Fitting a nanobody to a basic and hydrophobic site on a Bacteroidota DNA-binding protein

This site on a Bacteroidota DNA-binding protein poses a mixed chemical problem. Lysines and arginines lie beside aromatic and aliphatic side chains, so a binder must accommodate positive charge, cover nonpolar surface and satisfy the polar groups it buries. The structures and binding effects below are presumably reasonable guesses from a computer model, and none is measured.

Target sequence: MKPFTFDQIPKLMGKLLDKMDHIESLLKSIGPRQKTEDQLFSVNEAAQFLNLSVATLYSKVSRNEIPVFKKGKRLYFSKSELTAWIESGKMLTNEELVKRQL

Starting nanobody: QVQLQESGGGLVQAGGSLRLSCAASGSSVEDNLMTWYRQAPGKQREWVATMIDVDDLEYASSVEGRFTLSRDNAKNTVYLQMNSLKPEDTAVYYCNLWTDRGQYWGQGTQVTVSS

Backbone model:
Amino acid sequence: MKPFTFDQIPKLMGKLLDKMDHIESLLKSIGPRQKTEDQLFSVNEAAQFLNLSVATLYSKVSRNEIPVFKKGKRLYFSKSELTAWIESGKMLTNEELVKRQL
Amino acid sequence: QVQLQESGGGLVQAGGSLRLSCAASGSSVEDNLMTWYRQAPGKQREWVATMIDVDDLEYASSVEGRFTLSRDNAKNTVYLQMNSLKPEDTAVYYCNLWTDRGQYWGQGTQVTVSS
Repeated sequence: MKPFTFDQIPKLMGKLLDKMDHIESLLKSIGPRQKTEDQLFSVNEAAQFLNLSVATLYSKVSRNEIPVFKKGKRLYFSKSELTAWIESGKMLTNEELVKRQL
Repeated sequence: QVQLQESGGGLVQAGGSLRLSCAASGSSVEDNLMTWYRQAPGKQREWVATMIDVDDLEYASSVEGRFTLSRDNAKNTVYLQMNSLKPEDTAVYYCNLWTDRGQYWGQGTQVTVSS
């Protein structure tokens, strides 16, 4: 462990305050959450949402092709992550391609 | 180290039965998610059945009513009882155990159903 010099105290205190602010932000994010923005689907609900069979969904899960997480013995799918996953396959219009190049 | 060993495959006539076993070591089948998949030559791996628990079982529509999952916790083994087998059931069958550390696969067991 390297010793601290007195000249380093103001910088170290700033870093500590930044870390405390970050911890406070993380604690607030653990508090009340808006359930309408972060929905979790079961396998059946995710399959219905994606218009896929349950069999197709399990097969994609087995190949790590779709965002999923396991809690205990159940699989869950975040609606927001599934929506982003769908959007990653979006075919851009010519107008959209021109705008992105500008 | 988690290891899975499938067994019980073989050659059987259409209408016959087989029981596949998936014996696990290094992790408990009771505490984790166990799924059977199968792969026929030249085809993608396909979902067959999932055991969430002994009272929470899911089956692909192509096998529902013919295949039955069960578990023996003392042997740390999950079973797939396959009845009324059809030539379309011919495949290598794989078990998958999904733990908090990741997914683990066995090496597979061949099932061949003759017409």

Numbering runs sequentially along each chain, without an antibody scheme. Initially, the binder's framework residues Tyr37, Trp47 and Trp105 meet the target helix bearing Tyr58 and Ser62, while its CDR loops reach target Lys70, Lys73, Arg74 and Leu75. Each mutant is compared with the parent sequence, the best design so far.

After T50Q in CDR2, the binder is predicted to hold the target far more loosely than the parent sequence does. Binder Thr50 rests against target Tyr58, whereas the mutant has no reliable pose. A flexible, polar amide may be a poor cover for that ring. Thr50 stays.

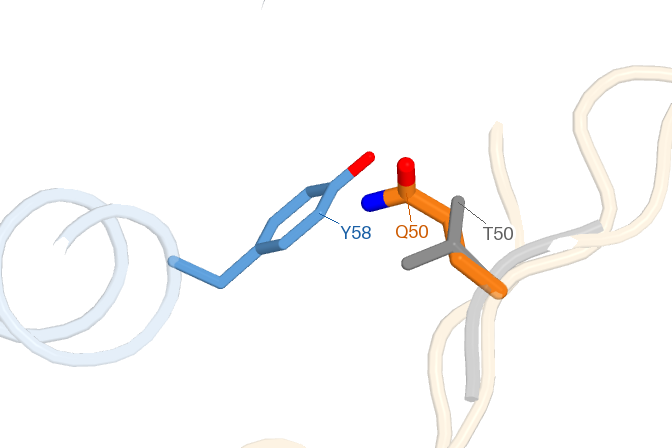
T50Q beside target Tyr58, overlaid on the parent pose, with the old side chain gray, the new one orange and target residues blue. Each close-up shows one of several predicted models, with close polar atoms joined by dashes; the description keeps to bonds found in a majority of the models.

W98F in CDR3 leaves the predicted hold tighter. Like the tryptophan, the phenylalanine lies against target Val61, Lys70 and Leu75, and hydrogen bonds appear from binder Asn32 to target Lys70 and binder Gln103 to target Asn64. The smaller ring may let its neighbors settle. This mutant becomes the parent sequence.

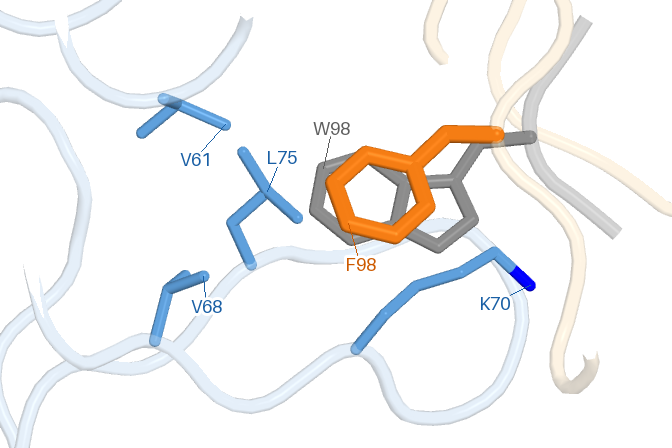
W98F with target Val61, Val68, Lys70 and Leu75.

With D53I installed in CDR2, the binder is expected to prove inferior. The aspartate's salt bridge to target Lys73 gives way to simple packing. Binder Arg45 gains a hydrogen bond to the backbone of target Ser62, but this apparently cannot repay the lost charge pairing. Asp53 is retained.

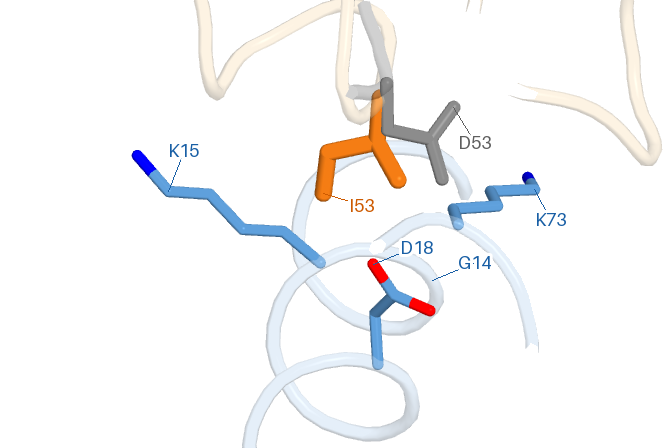
D53I with target Gly14, Lys15, Asp18 and Lys73, the parent overlaid on the mutant pose.

My read on L33N in CDR1 is probably no real difference in predicted affinity. The leucine touches target Leu75, while the asparagine instead hydrogen-bonds to the backbone of target Lys73, and binder Asn32 leans on target Lys70. The exchange seems roughly even, so the parent sequence stands.

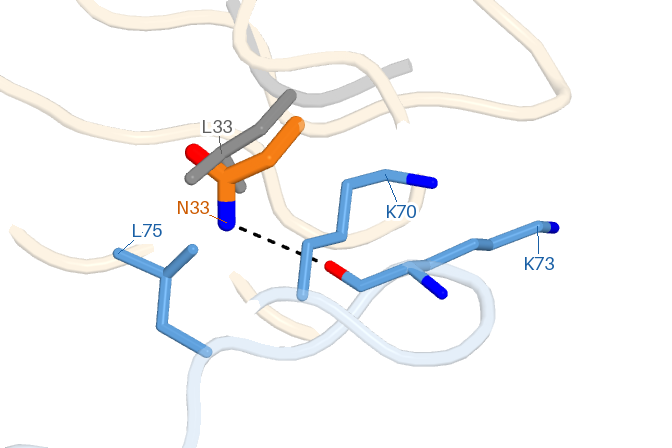
L33N with target Lys70, Lys73 and Leu75.

After L33Q at the same position, the modelled binder grips more tightly. Glutamine preserves the leucine's contact with target Leu75, and binder Asn32 again settles against target Lys70. One methylene longer than asparagine, it plausibly supplies a polar tip without giving up packing. The mutation is carried forward.

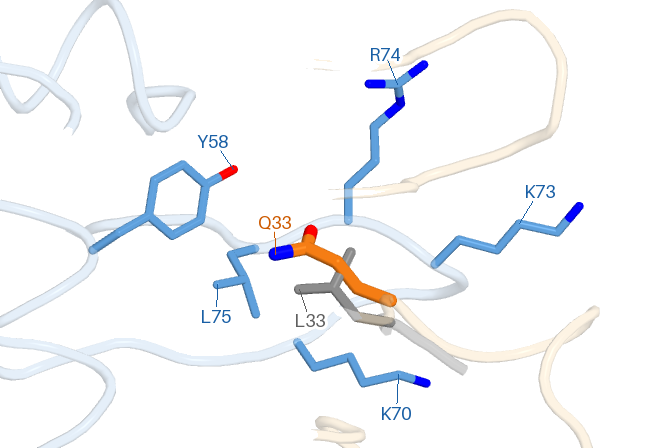
L33Q with target Tyr58, Lys70, Lys73, Arg74 and Leu75.

D56E in CDR2 leaves the computed hold about as it was. Either acid forms a salt bridge with target Arg74, whose long side chain can presumably adjust to the difference in reach. Asp56 remains.

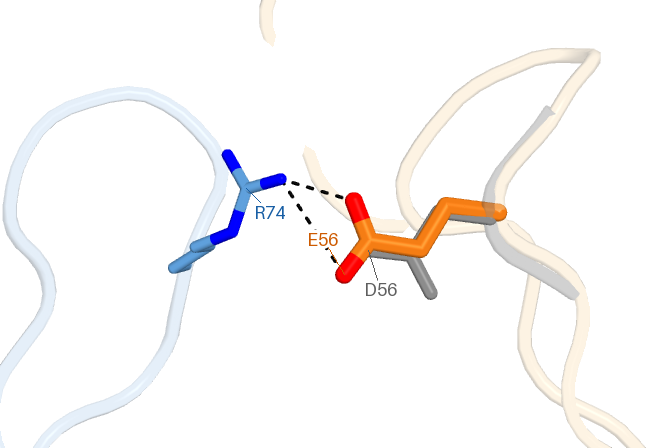
D56E with target Arg74.

With T99I installed in CDR3, the model predicts a superior binder. Both side chains only graze target Lys70, so direct contact does not explain the gain. Elsewhere, binder Gln33 acquires hydrogen bonds to target Tyr58 and the backbone of target Leu75, plus a backbone pairing with target Lys73. Binder Ile52 and Asp53 stop packing against that lysine, and binder Asp100 loses its salt bridge to target Lys70. The loops may be reseating, and Ile99 joins the parent sequence.

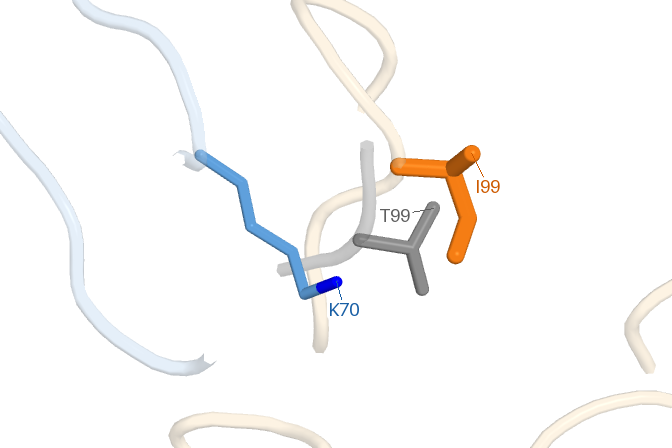
T99I with target Lys70, the parent overlaid on the mutant pose.

For R101Q in CDR3, my read is a large loss in predicted affinity. Binder Arg101 lies against target Phe69 and Asn94, pairs with target Glu81 and makes a backbone hydrogen bond to Asn94. Glutamine keeps no stable contact. Binder Phe98 gains a backbone bond to target Lys70, but binder Asn32 loses its packing there and Gln33 its bonds to target Tyr58 and Lys73. The mutation is dropped.

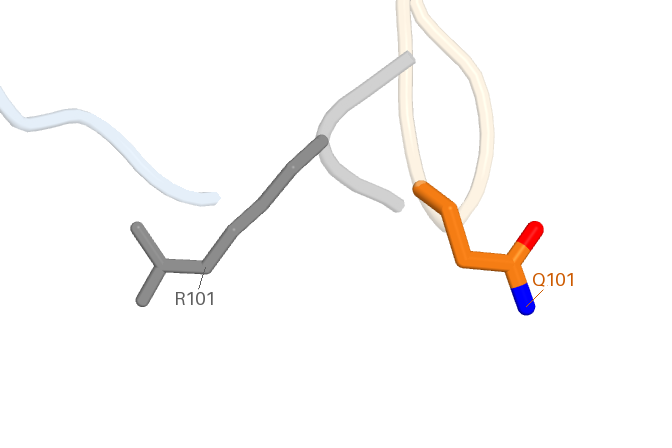
R101Q, the parent overlaid on the mutant pose, with no target residue near enough to draw.

After R101F, the binder is predicted to hold on much more loosely. A ring could in principle stack on target Phe69, yet it makes no lasting contact, and the same CDR1 interactions disappear. Since neither a polar nor an aromatic replacement serves, arginine's combination of reach and charge probably matters. Arg101 stays.

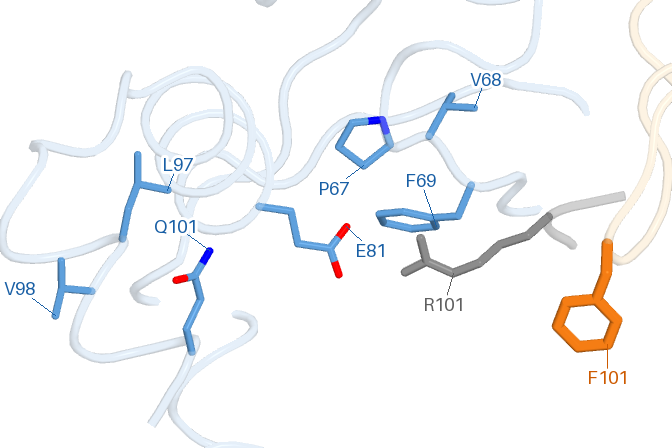
R101F with the target's Pro67, Val68, Phe69, Glu81, Leu97, Val98 and Gln101.

I52E in CDR2 leaves the expected hold essentially unchanged. Glutamate keeps the isoleucine's packing against target Arg74 and adds a salt bridge, while binder Glu58 gains a hydrogen bond to target Asn44. Binder Asp56 already pairs with that arginine, so a second acid may barely cover the cost of shedding water. Ile52 is kept.

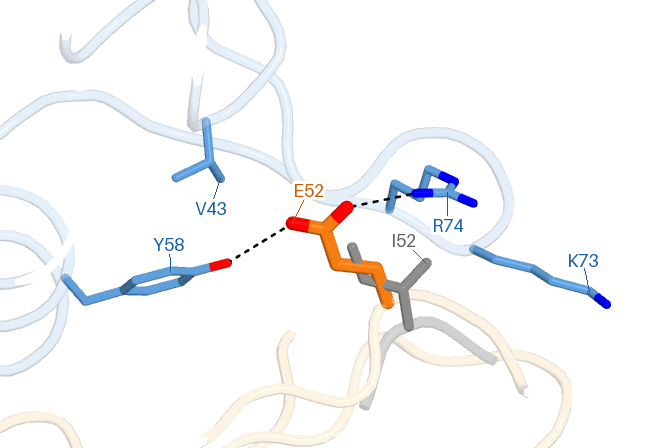
I52E with target Val43, Tyr58, Lys73 and Arg74.

With F98W restoring the original CDR3 residue, the binder is modelled as equivalent. Phenylalanine now touches target Val61, Val68 and Leu75; tryptophan adds target Lys70, and binder Gln103 gains a bond to the backbone of target Ser62. Phenylalanine's earlier advantage thus seems to depend on the surrounding sequence. The parent sequence keeps Phe98.

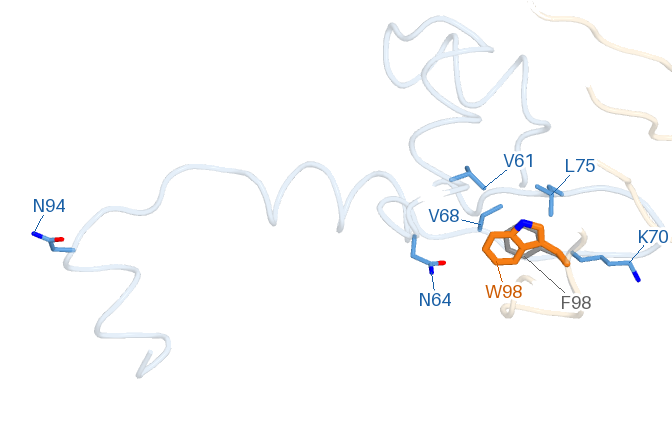
F98W with target Val61, Asn64, Val68, Lys70, Leu75 and Asn94.

On T50Y in CDR2, my read is little change in computed affinity. Tyrosine, like threonine, sits against target Tyr58. Binder Ile52 regains contact with target Lys73, but binder Asp53 loses its salt bridge there and binder Glu58 its hydrogen bond to target Tyr58. Bulk is evidently tolerated, suggesting that glutamine's problem is not size. Thr50 remains.

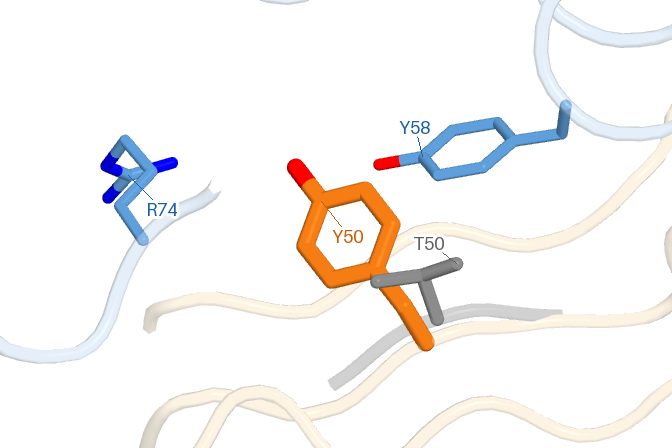
T50Y with target Tyr58 and Arg74.

After D56R in CDR2, the predicted grip is far looser. The aspartate pairs with target Arg74, while the mutant finds no dependable pose. With either acid accepted here, repulsion between the two arginines is the likely cause. The mutation is discarded.

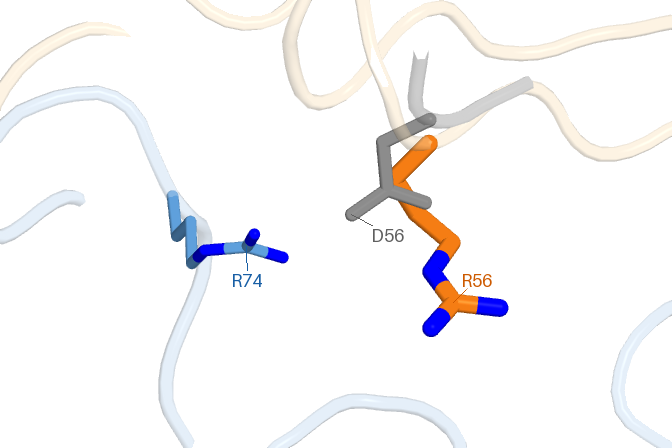
D56R with target Arg74, the mutant overlaid on the parent pose.

Q103H in CDR3 leaves the modelled hold much looser. The glutamine touches target Ser62 and hydrogen-bonds to target Asn64 and the backbone of target Val61. Histidine keeps the Ser62 and Val61 interactions but misses Asn64. Binder Asn32 also loses its packing on target Lys70, and binder Gln33 its bonds to target Tyr58 and Lys73. Gln103 is retained.

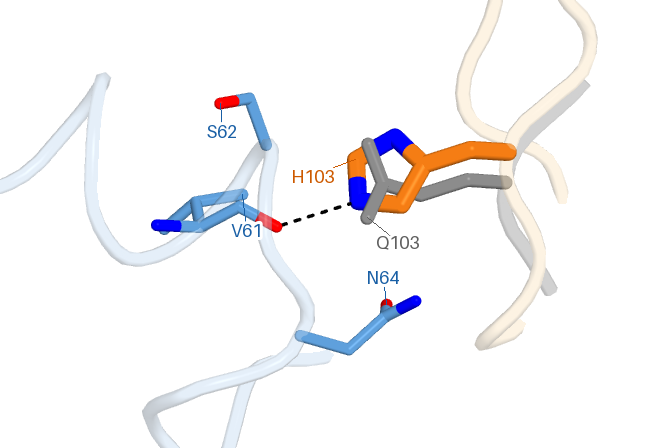
Q103H with target Val61, Ser62 and Asn64.

With Q103N installed, the binder is again expected to be markedly inferior. Asparagine keeps the glutamine's partners, including target Asn64, and adds a bond to the backbone of target Ser62. Binder Asp53 and Phe98 gain packing, yet the same CDR1 contacts vanish. Losing Asn64 therefore cannot explain both mutants; glutamine's length and flexibility may instead let both loops engage together. The parent sequence is unchanged.

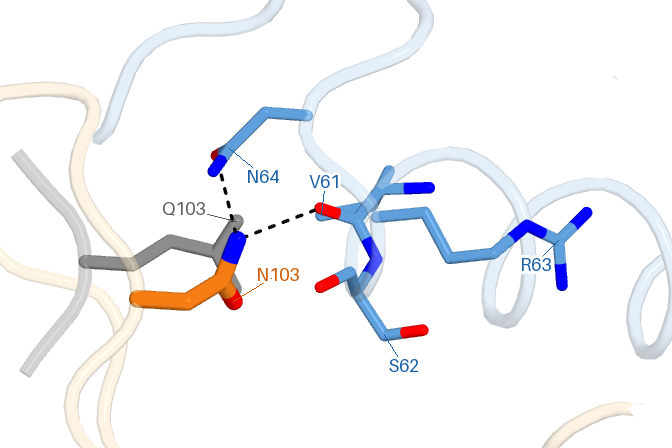
Q103N with target Val61, Ser62, Arg63 and Asn64.

My read on D31P in CDR1 is a steep fall in predicted affinity. Both residues merely brush target Lys70, Gly72 and Lys73. Although binder Phe98 and Gln103 gain packing, binder Glu30 and Gln33 lose their backbone bonds to target Lys73, and Gln33 releases target Tyr58. Proline's constrained backbone probably distorts the loop. Asp31 stays.

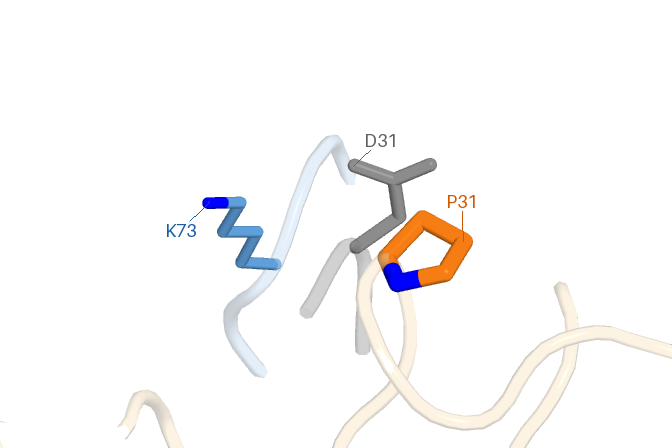
D31P with target Lys73.

After F98P in CDR3, the computed hold is far weaker. Proline keeps contact with target Leu75 and makes a backbone bond to target Lys70, but abandons target Val61 and Val68. Binder Gln33 loses its bonds to target Tyr58, Lys73 and Leu75. This patch seems to need a larger side chain, an unconstrained backbone or both. The mutation is dropped.

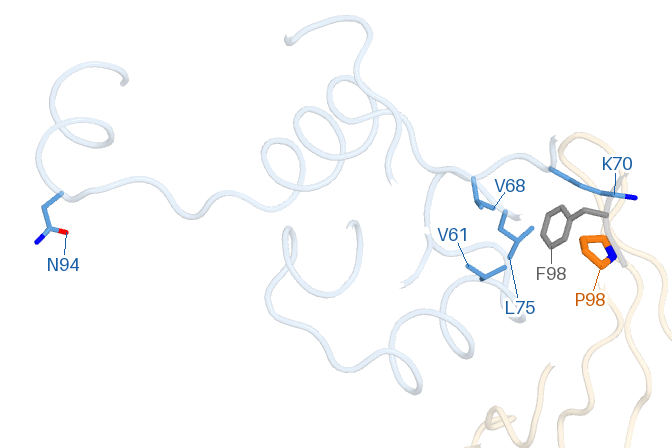
F98P with target Val61, Val68, Lys70, Leu75 and Asn94.

The best design overall combines W98F, L33Q and T99I. It is predicted to bind far better than the starting nanobody, with moderate confidence in the modelled interface.

Final nanobody: QVQLQESGGGLVQAGGSLRLSCAASGSSVEDNQMTWYRQAPGKQREWVATMIDVDDLEYASSVEGRFTLSRDNAKNTVYLQMNSLKPEDTAVYYCNLFIDRGQYWGQGTQVTVSS

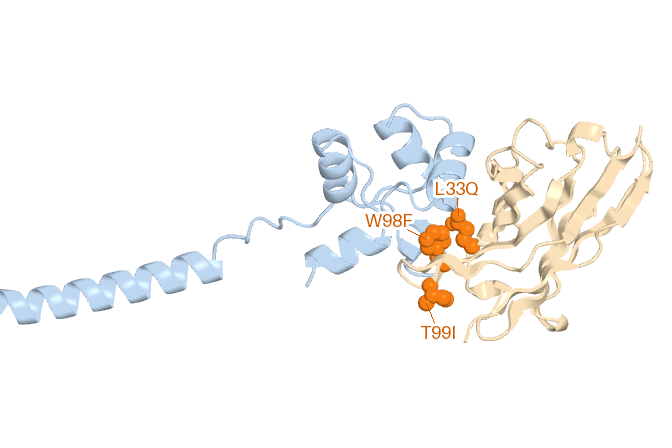
The final complex, with the target pale blue, the binder pale orange and the mutated side chains as orange spheres.

Against this target, the predictions favor an aromatic ring at binder position 98 over target Val61, Val68 and Leu75, with isoleucine next door at 99. They favor Gln33, which both packs and hydrogen-bonds, Arg101 reaching target Glu81 and Phe69, and Gln103 beside target Ser62 and Asn64. Acids at binder positions 53 and 56 answer target Lys73 and Arg74, while threonine or tyrosine at 50 covers target Tyr58. Binder Tyr37, Trp47 and Trp105 line the target helix, though they are never varied.

The predictions disfavor positive charge facing target Arg74, isoleucine in place of binder Asp53, glutamine at 50, proline at 31 or 98, and the tested replacements for Arg101 and Gln103. Above all, they favor preserving binder Gln33's bonds to target Tyr58 and Lys73, whose loss repeatedly accompanies large drops in predicted affinity even when new contacts form elsewhere.